Target, flagellar protein FliS from Uliginosibacterium: MSELENQQADALQISSELARCLIALNVDWSNHTELRKLAREALSYKSEQIGQHLQATDFEAHARLKFYGLVALMFQTMEEGAQEGEHIHGTELWKAVARALWAEKEAAAK

Starting nanobody (VHH), numbered sequentially along the chain: EVQLVESGGGVVQPGGSLRLSCAASGFTIRKSVLYWYRQAAGIERELIASITMLGNTKYVDSVKGRFTISRDNSENTMYLQMNSLRAEDTGLYYCTAVYFNLSPRRGLTISLYWGQGTLVTVSS

This is the structural model for those sequences.
Amino acid sequence: MSELENQQADALQISSELARCLIALNVDWSNHTELRKLAREALSYKSEQIGQHLQATDFEAHARLKFYGLVALMFQTMEEGAQEGEHIHGTELWKAVARALWAEKEAAAK
Amino acid sequence: EVQLVESGGGVVQPGGSLRLSCAASGFTIRKSVLYWYRQAAGIERELIASITMLGNTKYVDSVKGRFTISRDNSENTMYLQMNSLRAEDTGLYYCTAVYFNLSPRRGLTISLYWGQGTLVTVSS
Repeated sequence: MSELENQQADALQISSELARCLIALNVDWSNHTELRKLAREALSYKSEQIGQHLQATDFEAHARLKFYGLVALMFQTMEEGAQEGEHIHGTELWKAVARALWAEKEAAAK
Repeated sequence: EVQLVESGGGVVQPGGSLRLSCAASGFTIRKSVLYWYRQAAGIERELIASITMLGNTKYVDSVKGRFTISRDNSENTMYLQMNSLRAEDTGLYYCTAVYFNLSPRRGLTISLYWGQGTLVTVSS
């Protein structure tokens, strides 16, 4: 498979895992305000705390950690696609999460 | 088999430099957040530097400006450049990885891997 075909398959799988995380977190992805709150958390998450959170038994904490990792994988996938001259994206849910992330990144840059 | 292998430790005088390497096998660092820890004798292990999948770095204040974490995904290796070394930098340096394994069968799983450490001694 070409690298772009692999990246597109990753984007679809990431979208599926995002859906599972949002269900576990009881977040309605059609609600932009809820997505922005979660996006802000993901963008501000301190990577040095991952080890402690991996040992937590709290279901919600684990779902949040997975969401933070998926956000990083989203950015990585989009960046790699852009280097190939392509705009890689997943499902409508992925696009909604990406819009929320972008909105929060712009707000933080002010 | 998953392995993280540190190298590049040694004895150096105060003010000197060392470059540590952490070579990964059995998984890809491309999908990992990577860390350097150090442990001096009789002291708890200390996180000193981290680098995200996108290359964003963070450092503890005591090493900021002197140490640089970096990653080379194509070589599956990360590095710690240590400059202006001080006696208090003496210790066992470990690399770690938090690997985000995206598998069609199992979905997303998250694993934490540790190296065995490389010794850095700063003495005159």

All structures and binding outcomes described here were predicted by computation, and none was measured.

## Mutant 1: M53S, K58Y

The M53S and K58Y changes left predicted affinity for FliS about the same. In CDR2, M53 had rested against target A72, L73 and Q76, whereas serine only grazed A72 and Q76. Position 58 stayed at the fringe of the interface, near target E48. Binder R30 gained contact with target Q76, and binder L54 with target L43 and A72, which may have offset the loss of the methionine. The starting design remained the parent sequence.

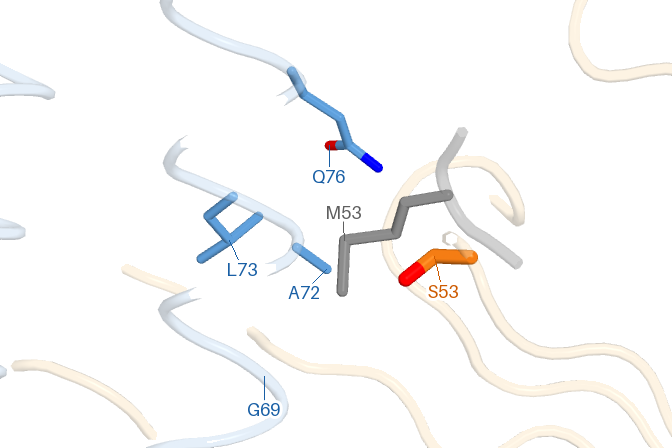
M53S, with the old side chain in gray, the new one in orange, and target G69, A72, L73 and Q76 in blue. Throughout, dashed lines are the polar contacts of just the one model drawn; a bond that most other predictions lack is treated as absent in the text.

## Mutant 2: K58R, L108N

K58R with L108N was predicted to be highly unfavorable for binding. In the parent sequence, L108 of CDR3 lay against target E17, K66 and L70 and made a backbone hydrogen bond to K66, while binder K58 was peripheral. The mutant could not be placed reliably on FliS. Exchanging a well-packed leucine for a polar amide seemed the likelier cause, although the changes were not separated.

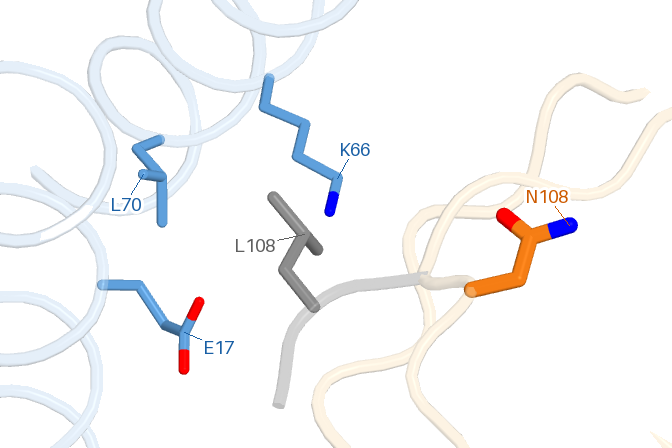
L108N laid onto the parent pose, beside target E17, K66 and L70.

## Mutant 3: L108V

For L108V, the prediction was weaker binding. Valine still met target E17 and K66 but lost the contact with L70 and the backbone hydrogen bond to K66. Binder I110 also lost touch with target K66. Valine is one carbon shorter than leucine and branches next to the backbone, so it probably lacked the reach to fill this site.

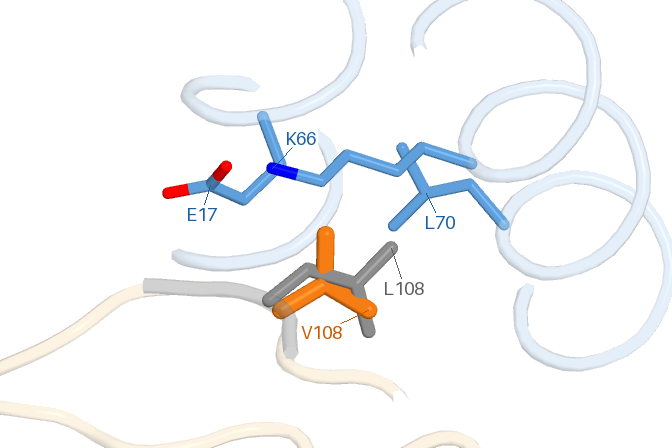
L108V with target E17, K66 and L70.

## Mutant 4: L102H, I110F

The L102H/I110F mutant was modelled to bind far less tightly than the parent sequence. Both changes removed aliphatic CDR3 side chains: L102 had lain against target Q13 and I14, and I110 against target L54, L65 and K66. No dependable complex was obtained. The polarity of histidine, the bulk of phenylalanine or both could have been responsible.

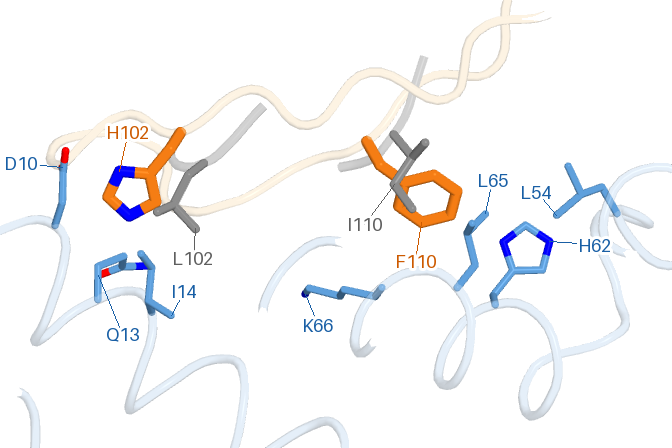
L102H and I110F with target residues including Q13, I14, L54, L65 and K66.

## Mutant 5: F100N

The F100N change compromised predicted affinity. The CDR3 phenylalanine had covered target G69, where the absence of a side chain leaves room for a flat ring against the helix. Asparagine touched target G69 and also L73, but contacts were lost between binder K31, L47 and L108 and target L73, E48 and E17, respectively. A small amide probably covered this nonpolar patch less well.

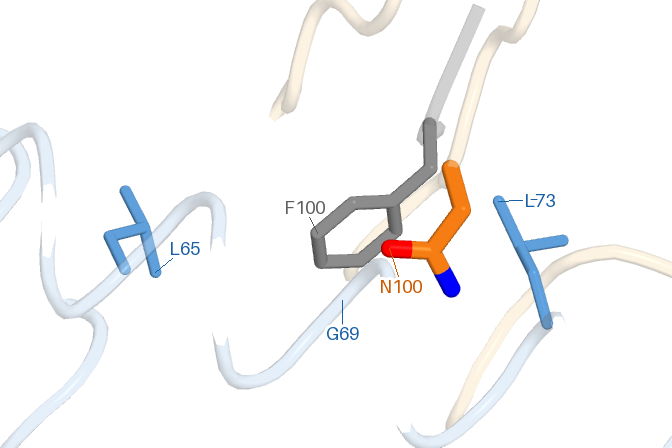
F100N with target L65, G69 and L73.

## Mutant 6: V33I, M53W

Combining V33I with M53W was computed to be strongly unfavorable for binding. V33 in CDR1 had only brushed target S47 and I50, whereas M53 had been seated against target A72, L73 and Q76. The mutant had no well-defined placement. A rigid indole may not have fitted where flexible methionine did, but a contribution from V33I could not be excluded.

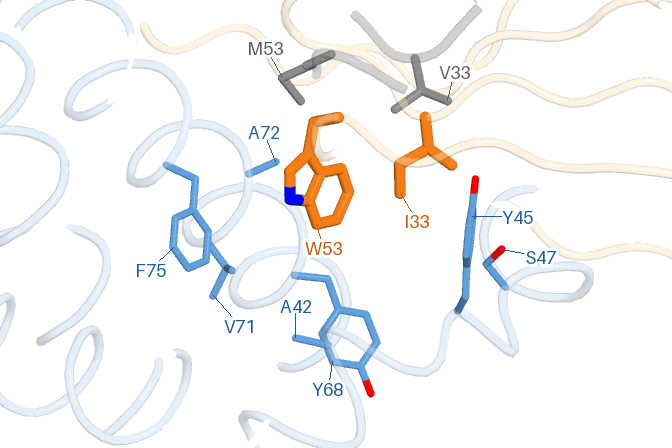
M53W and V33I with target A42, Y45, S47, Y68, V71, A72 and F75.

## Mutant 7: L108W

For L108W, the prediction was much weaker binding. Tryptophan retained the contacts with target E17, K66 and L70 and extended to G69 and L73, but the backbone hydrogen bond to K66 disappeared. The broader footprint did not explain so large a decline, though the ring may have displaced the CDR3 backbone. Together with L108V, this suggested a site suited to a side chain of about leucine's size.

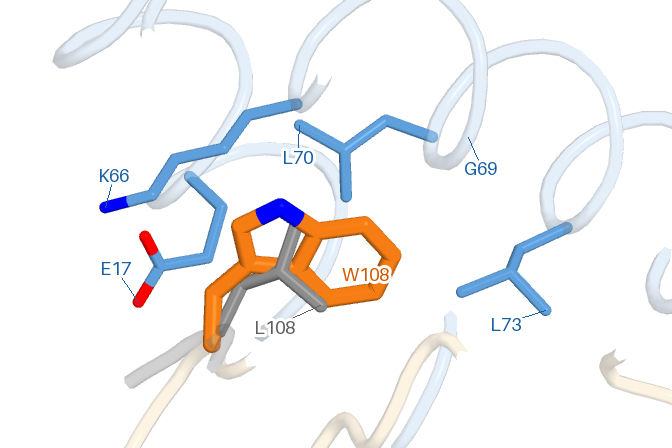
L108W with target E17, K66, G69, L70 and L73.

## Mutant 8: F100L, L108Q

The F100L/L108Q mutant was expected to bind much less tightly than the parent sequence. It gave up both the aromatic ring over target G69 and the leucine against target E17, K66 and L70, and its orientation on FliS was uncertain. Each position had already proved sensitive alone, so both changes may have reduced the nonpolar coverage of this target helix.

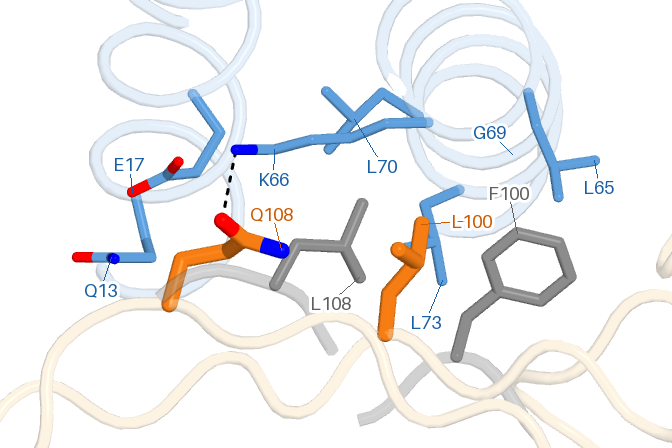
L108Q and F100L with target residues including E17, K66, G69 and L70.

## Mutant 9: M53F, F100Q

The M53F and F100Q changes severely reduced predicted affinity. A stiff ring replaced the methionine beside target A72, L73 and Q76, and an amide replaced the ring over target G69. No trustworthy contacts could be assigned to the mutant. A cost for polarity at position 100 would agree with F100N, but the share due to M53F was unknown.

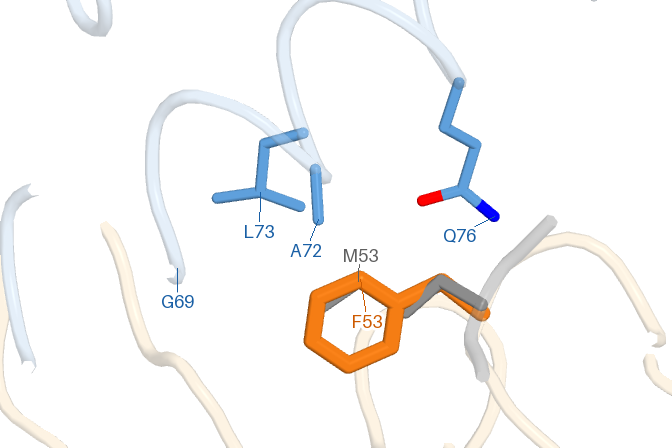
M53F with target G69, A72, L73 and Q76.

## Mutant 10: R30Q, L102Y

R30Q with L102Y was very unfavorable for modelled binding. R30 in CDR1 had formed a salt bridge with target E80 and a backbone hydrogen bond to target Q76, and neutral glutamine cannot supply that charge pairing. Tyrosine also introduced a larger, more polar group where L102 had met target Q13 and I14. No convincing complex emerged, and either change could have accounted for this.

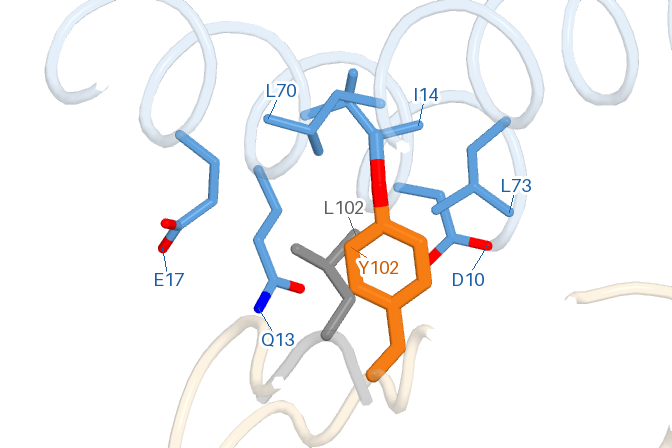
L102Y with target D10, Q13, I14, E17, L70 and L73.

## Mutant 11: L102S

For L102S, the computed outcome was far weaker binding. This change alone was enough to leave the nanobody without a reliable position on FliS. Leucine had made nonpolar contact with target Q13 and I14, which a short, polar serine would be unlikely to reproduce. L102 therefore appeared to anchor CDR3 on this helix, and its loss may also have contributed in mutants 4 and 10.

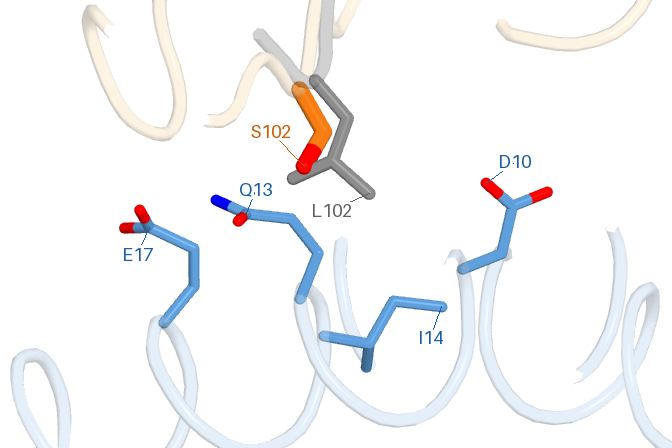
L102S with target D10, Q13, I14 and E17.

## Mutant 12: L102V, L108E

The L102V/L108E mutant was predicted to bind far less tightly than the parent sequence. Valine shortened the side chain facing target Q13 and I14, while glutamate put a negative charge at a position that had adjoined acidic E17 and nonpolar L70 of the target. Lost packing and charge repulsion were both plausible, but the modelled complex was too uncertain to distinguish them.

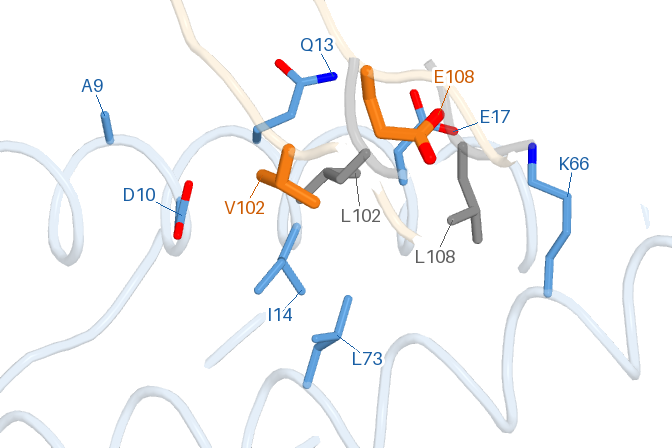
L102V and L108E with target residues including Q13, I14, E17 and K66.

## Mutant 13: L54W

The L54W change boosted predicted affinity. Binder L54 in CDR2 had touched target F75 and Q76. Tryptophan spread across target L43, Y68, V71, A72 and F75 and formed a hydrogen bond to the backbone of A42. Binder V33 and M53 also engaged target Y68, although binder L47 and L108 lost contact with target E48 and E17, respectively. The indole probably suited this hydrophobic patch by combining a broad surface with a hydrogen bond donor. This mutant became the parent sequence.

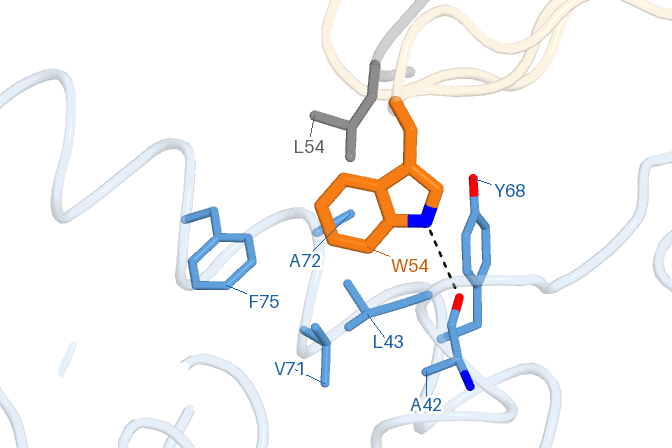
L54W, with the previous binder laid onto the new pose, among target A42, L43, Y68, V71, A72 and F75.

## Mutant 14: V33I, K58N

V33I with K58N was predicted to be favorable for binding. Residue 33 kept its contact with target I50 and exchanged target Y68 for Y45, while N58 only skimmed target E48. Binder M53 and W54 also disengaged from target Y68, and binder L108 regained target E17. The extra carbon of isoleucine may have improved the fit against the target loop, but neither change was isolated. The presence of V33I here pointed to M53W as the likelier liability in mutant 6. Both changes joined W54 in the parent sequence.

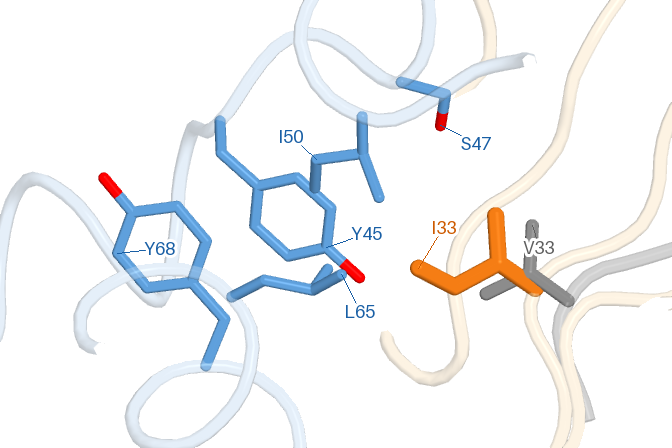
V33I with target Y45, S47, I50, L65 and Y68.

## Mutant 15: K31T, F100R

The K31T and F100R changes sharply lowered predicted affinity. K31 in CDR1 had leaned against target L73, and F100 against target L65 and G69. No credible binding arrangement was found for the mutant. Charged arginine was probably a poor match for this nonpolar surface, consistent with the decline in every mutant lacking F100, though the shorter threonine may have added to the loss.

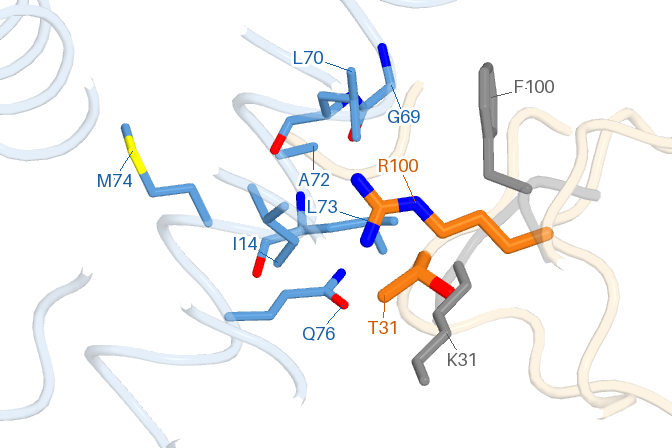
F100R and K31T laid onto the parent pose, near target residues including G69, L70, A72 and L73.

## Mutant 16: I33S, L108E

I33S with L108E was computed to be highly unfavorable for binding. Serine gave up the contacts of I33 with target Y45 and I50 and scarcely reached target S47. Glutamate made no persistent contact with FliS, whereas L108 had met target E17, K66 and L70. The nearby lysine thus did not appear to make this a site for an acid, and both changes removed nonpolar contacts.

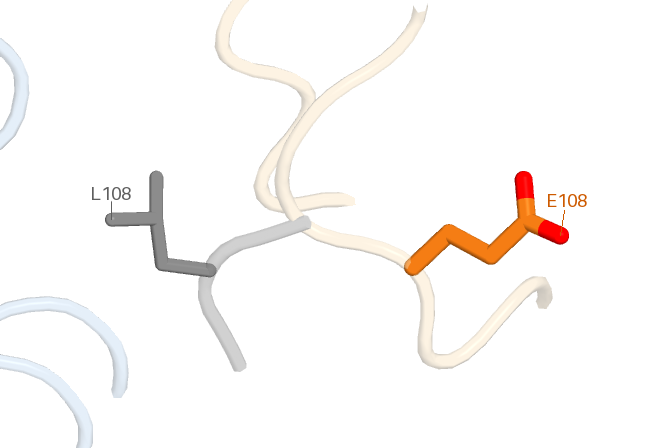
L108E, with the previous binder laid onto the new pose and no target residue close enough to be drawn.

## Mutant 17: Y35P, L108I

For Y35P with L108I, the prediction was no appreciable difference in binding. Y35 in CDR1 had touched target S47 and G51 and hydrogen-bonded to the S47 backbone, while proline made no lasting contact. I108 preserved the contacts with target E17, K66 and L70 and added a backbone hydrogen bond to E17, consistent with a preference for leucine-sized aliphatic residues. New contacts from binder M53 to target L73 and binder N58 to target K46 may have compensated for the tyrosine. Neither change was carried forward.

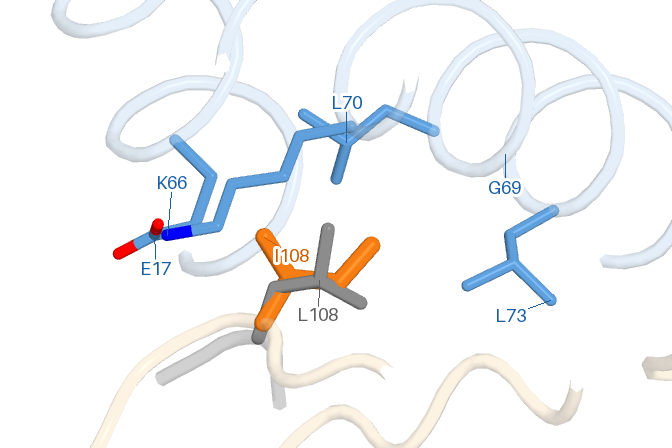
L108I with target E17, K66, G69, L70 and L73.

## Mutant 18: W54L, I110L

The W54L/I110L mutant was predicted to bind more tightly than the parent sequence. The restored leucine at binder position 54 kept target L43, A72 and F75 but lost V71, L101 and the hydrogen bond to A42. Binder L110 reached target L54, L65 and K66, where I110 had met only L65.

Elsewhere, binder Y35 gained a hydrogen bond to target S47, and framework Y37 gained one to the backbone of target I50, while binder R30 lost a salt bridge to target E79. Because L54W alone had been favorable, I110L was the more plausible source of the gain, but it was not tested separately. Both changes were retained.

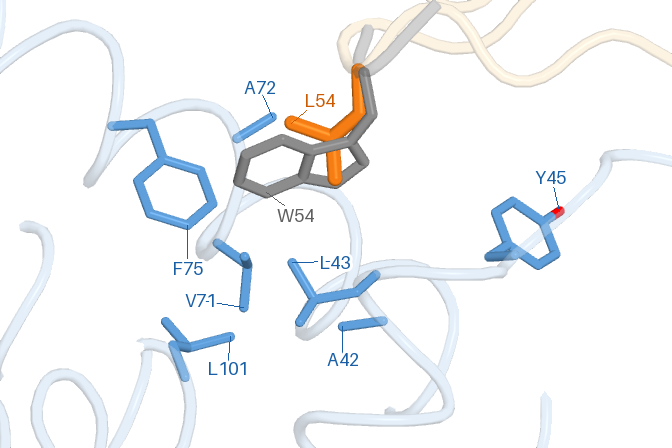
W54L with target A42, L43, Y45, V71, A72, F75 and L101.

## Final sequence and preferences of the target

Mutant 18 was the best design overall and was predicted to bind far better than the starting nanobody. With position 54 back to leucine, it differed from the start by V33I, K58N and I110L.

Final sequence: EVQLVESGGGVVQPGGSLRLSCAASGFTIRKSILYWYRQAAGIERELIASITMLGNTNYVDSVKGRFTISRDNSENTMYLQMNSLRAEDTGLYYCTAVYFNLSPRRGLTLSLYWGQGTLVTVSS

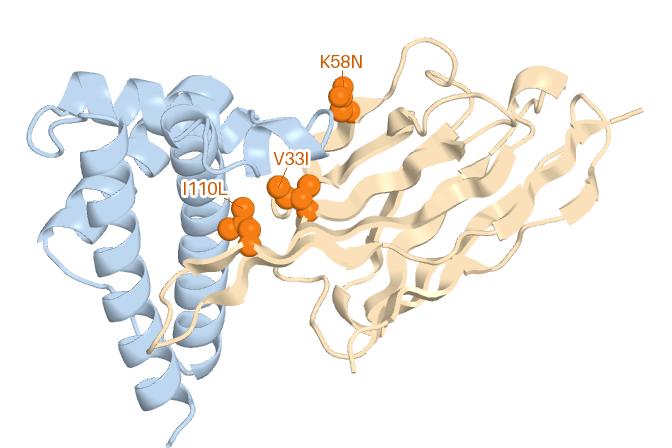
The final complex, with FliS in pale blue, the nanobody in pale orange and the side chains that differ from the start as orange spheres.

The predictions favored a CDR3 that laid closely fitted nonpolar side chains along the FliS helices. They preferred phenylalanine at 100 over target L65 and G69, leucine at 102 against target Q13 and I14, and leucine, or possibly isoleucine, at 108 against target E17, K66 and L70. Leucine at 110, facing target L54, L65 and K66, was supported only as part of a pair.

Outside CDR3, the predictions favored a hydrophobic residue at binder position 54 against target L43, A72 and F75. Tryptophan helped as a single change, although the best design carried leucine. That design also kept the salt bridge from R30 to target E80, and it held the target segment from L43 to I50 through hydrogen bonds from binder Y35, Y37, S50, N56 and N58, none of which was tested alone.

The predictions disfavored polar replacements at 100 and 102, and either a smaller or a much larger side chain at 108. Polar or acidic residues at 108, arginine at 100 and aromatic residues at 53, 102 or 110 also accompanied large losses, though only in paired changes. Overall, they favored matching the size and shape of each nonpolar side chain to its site over simply adding bulk.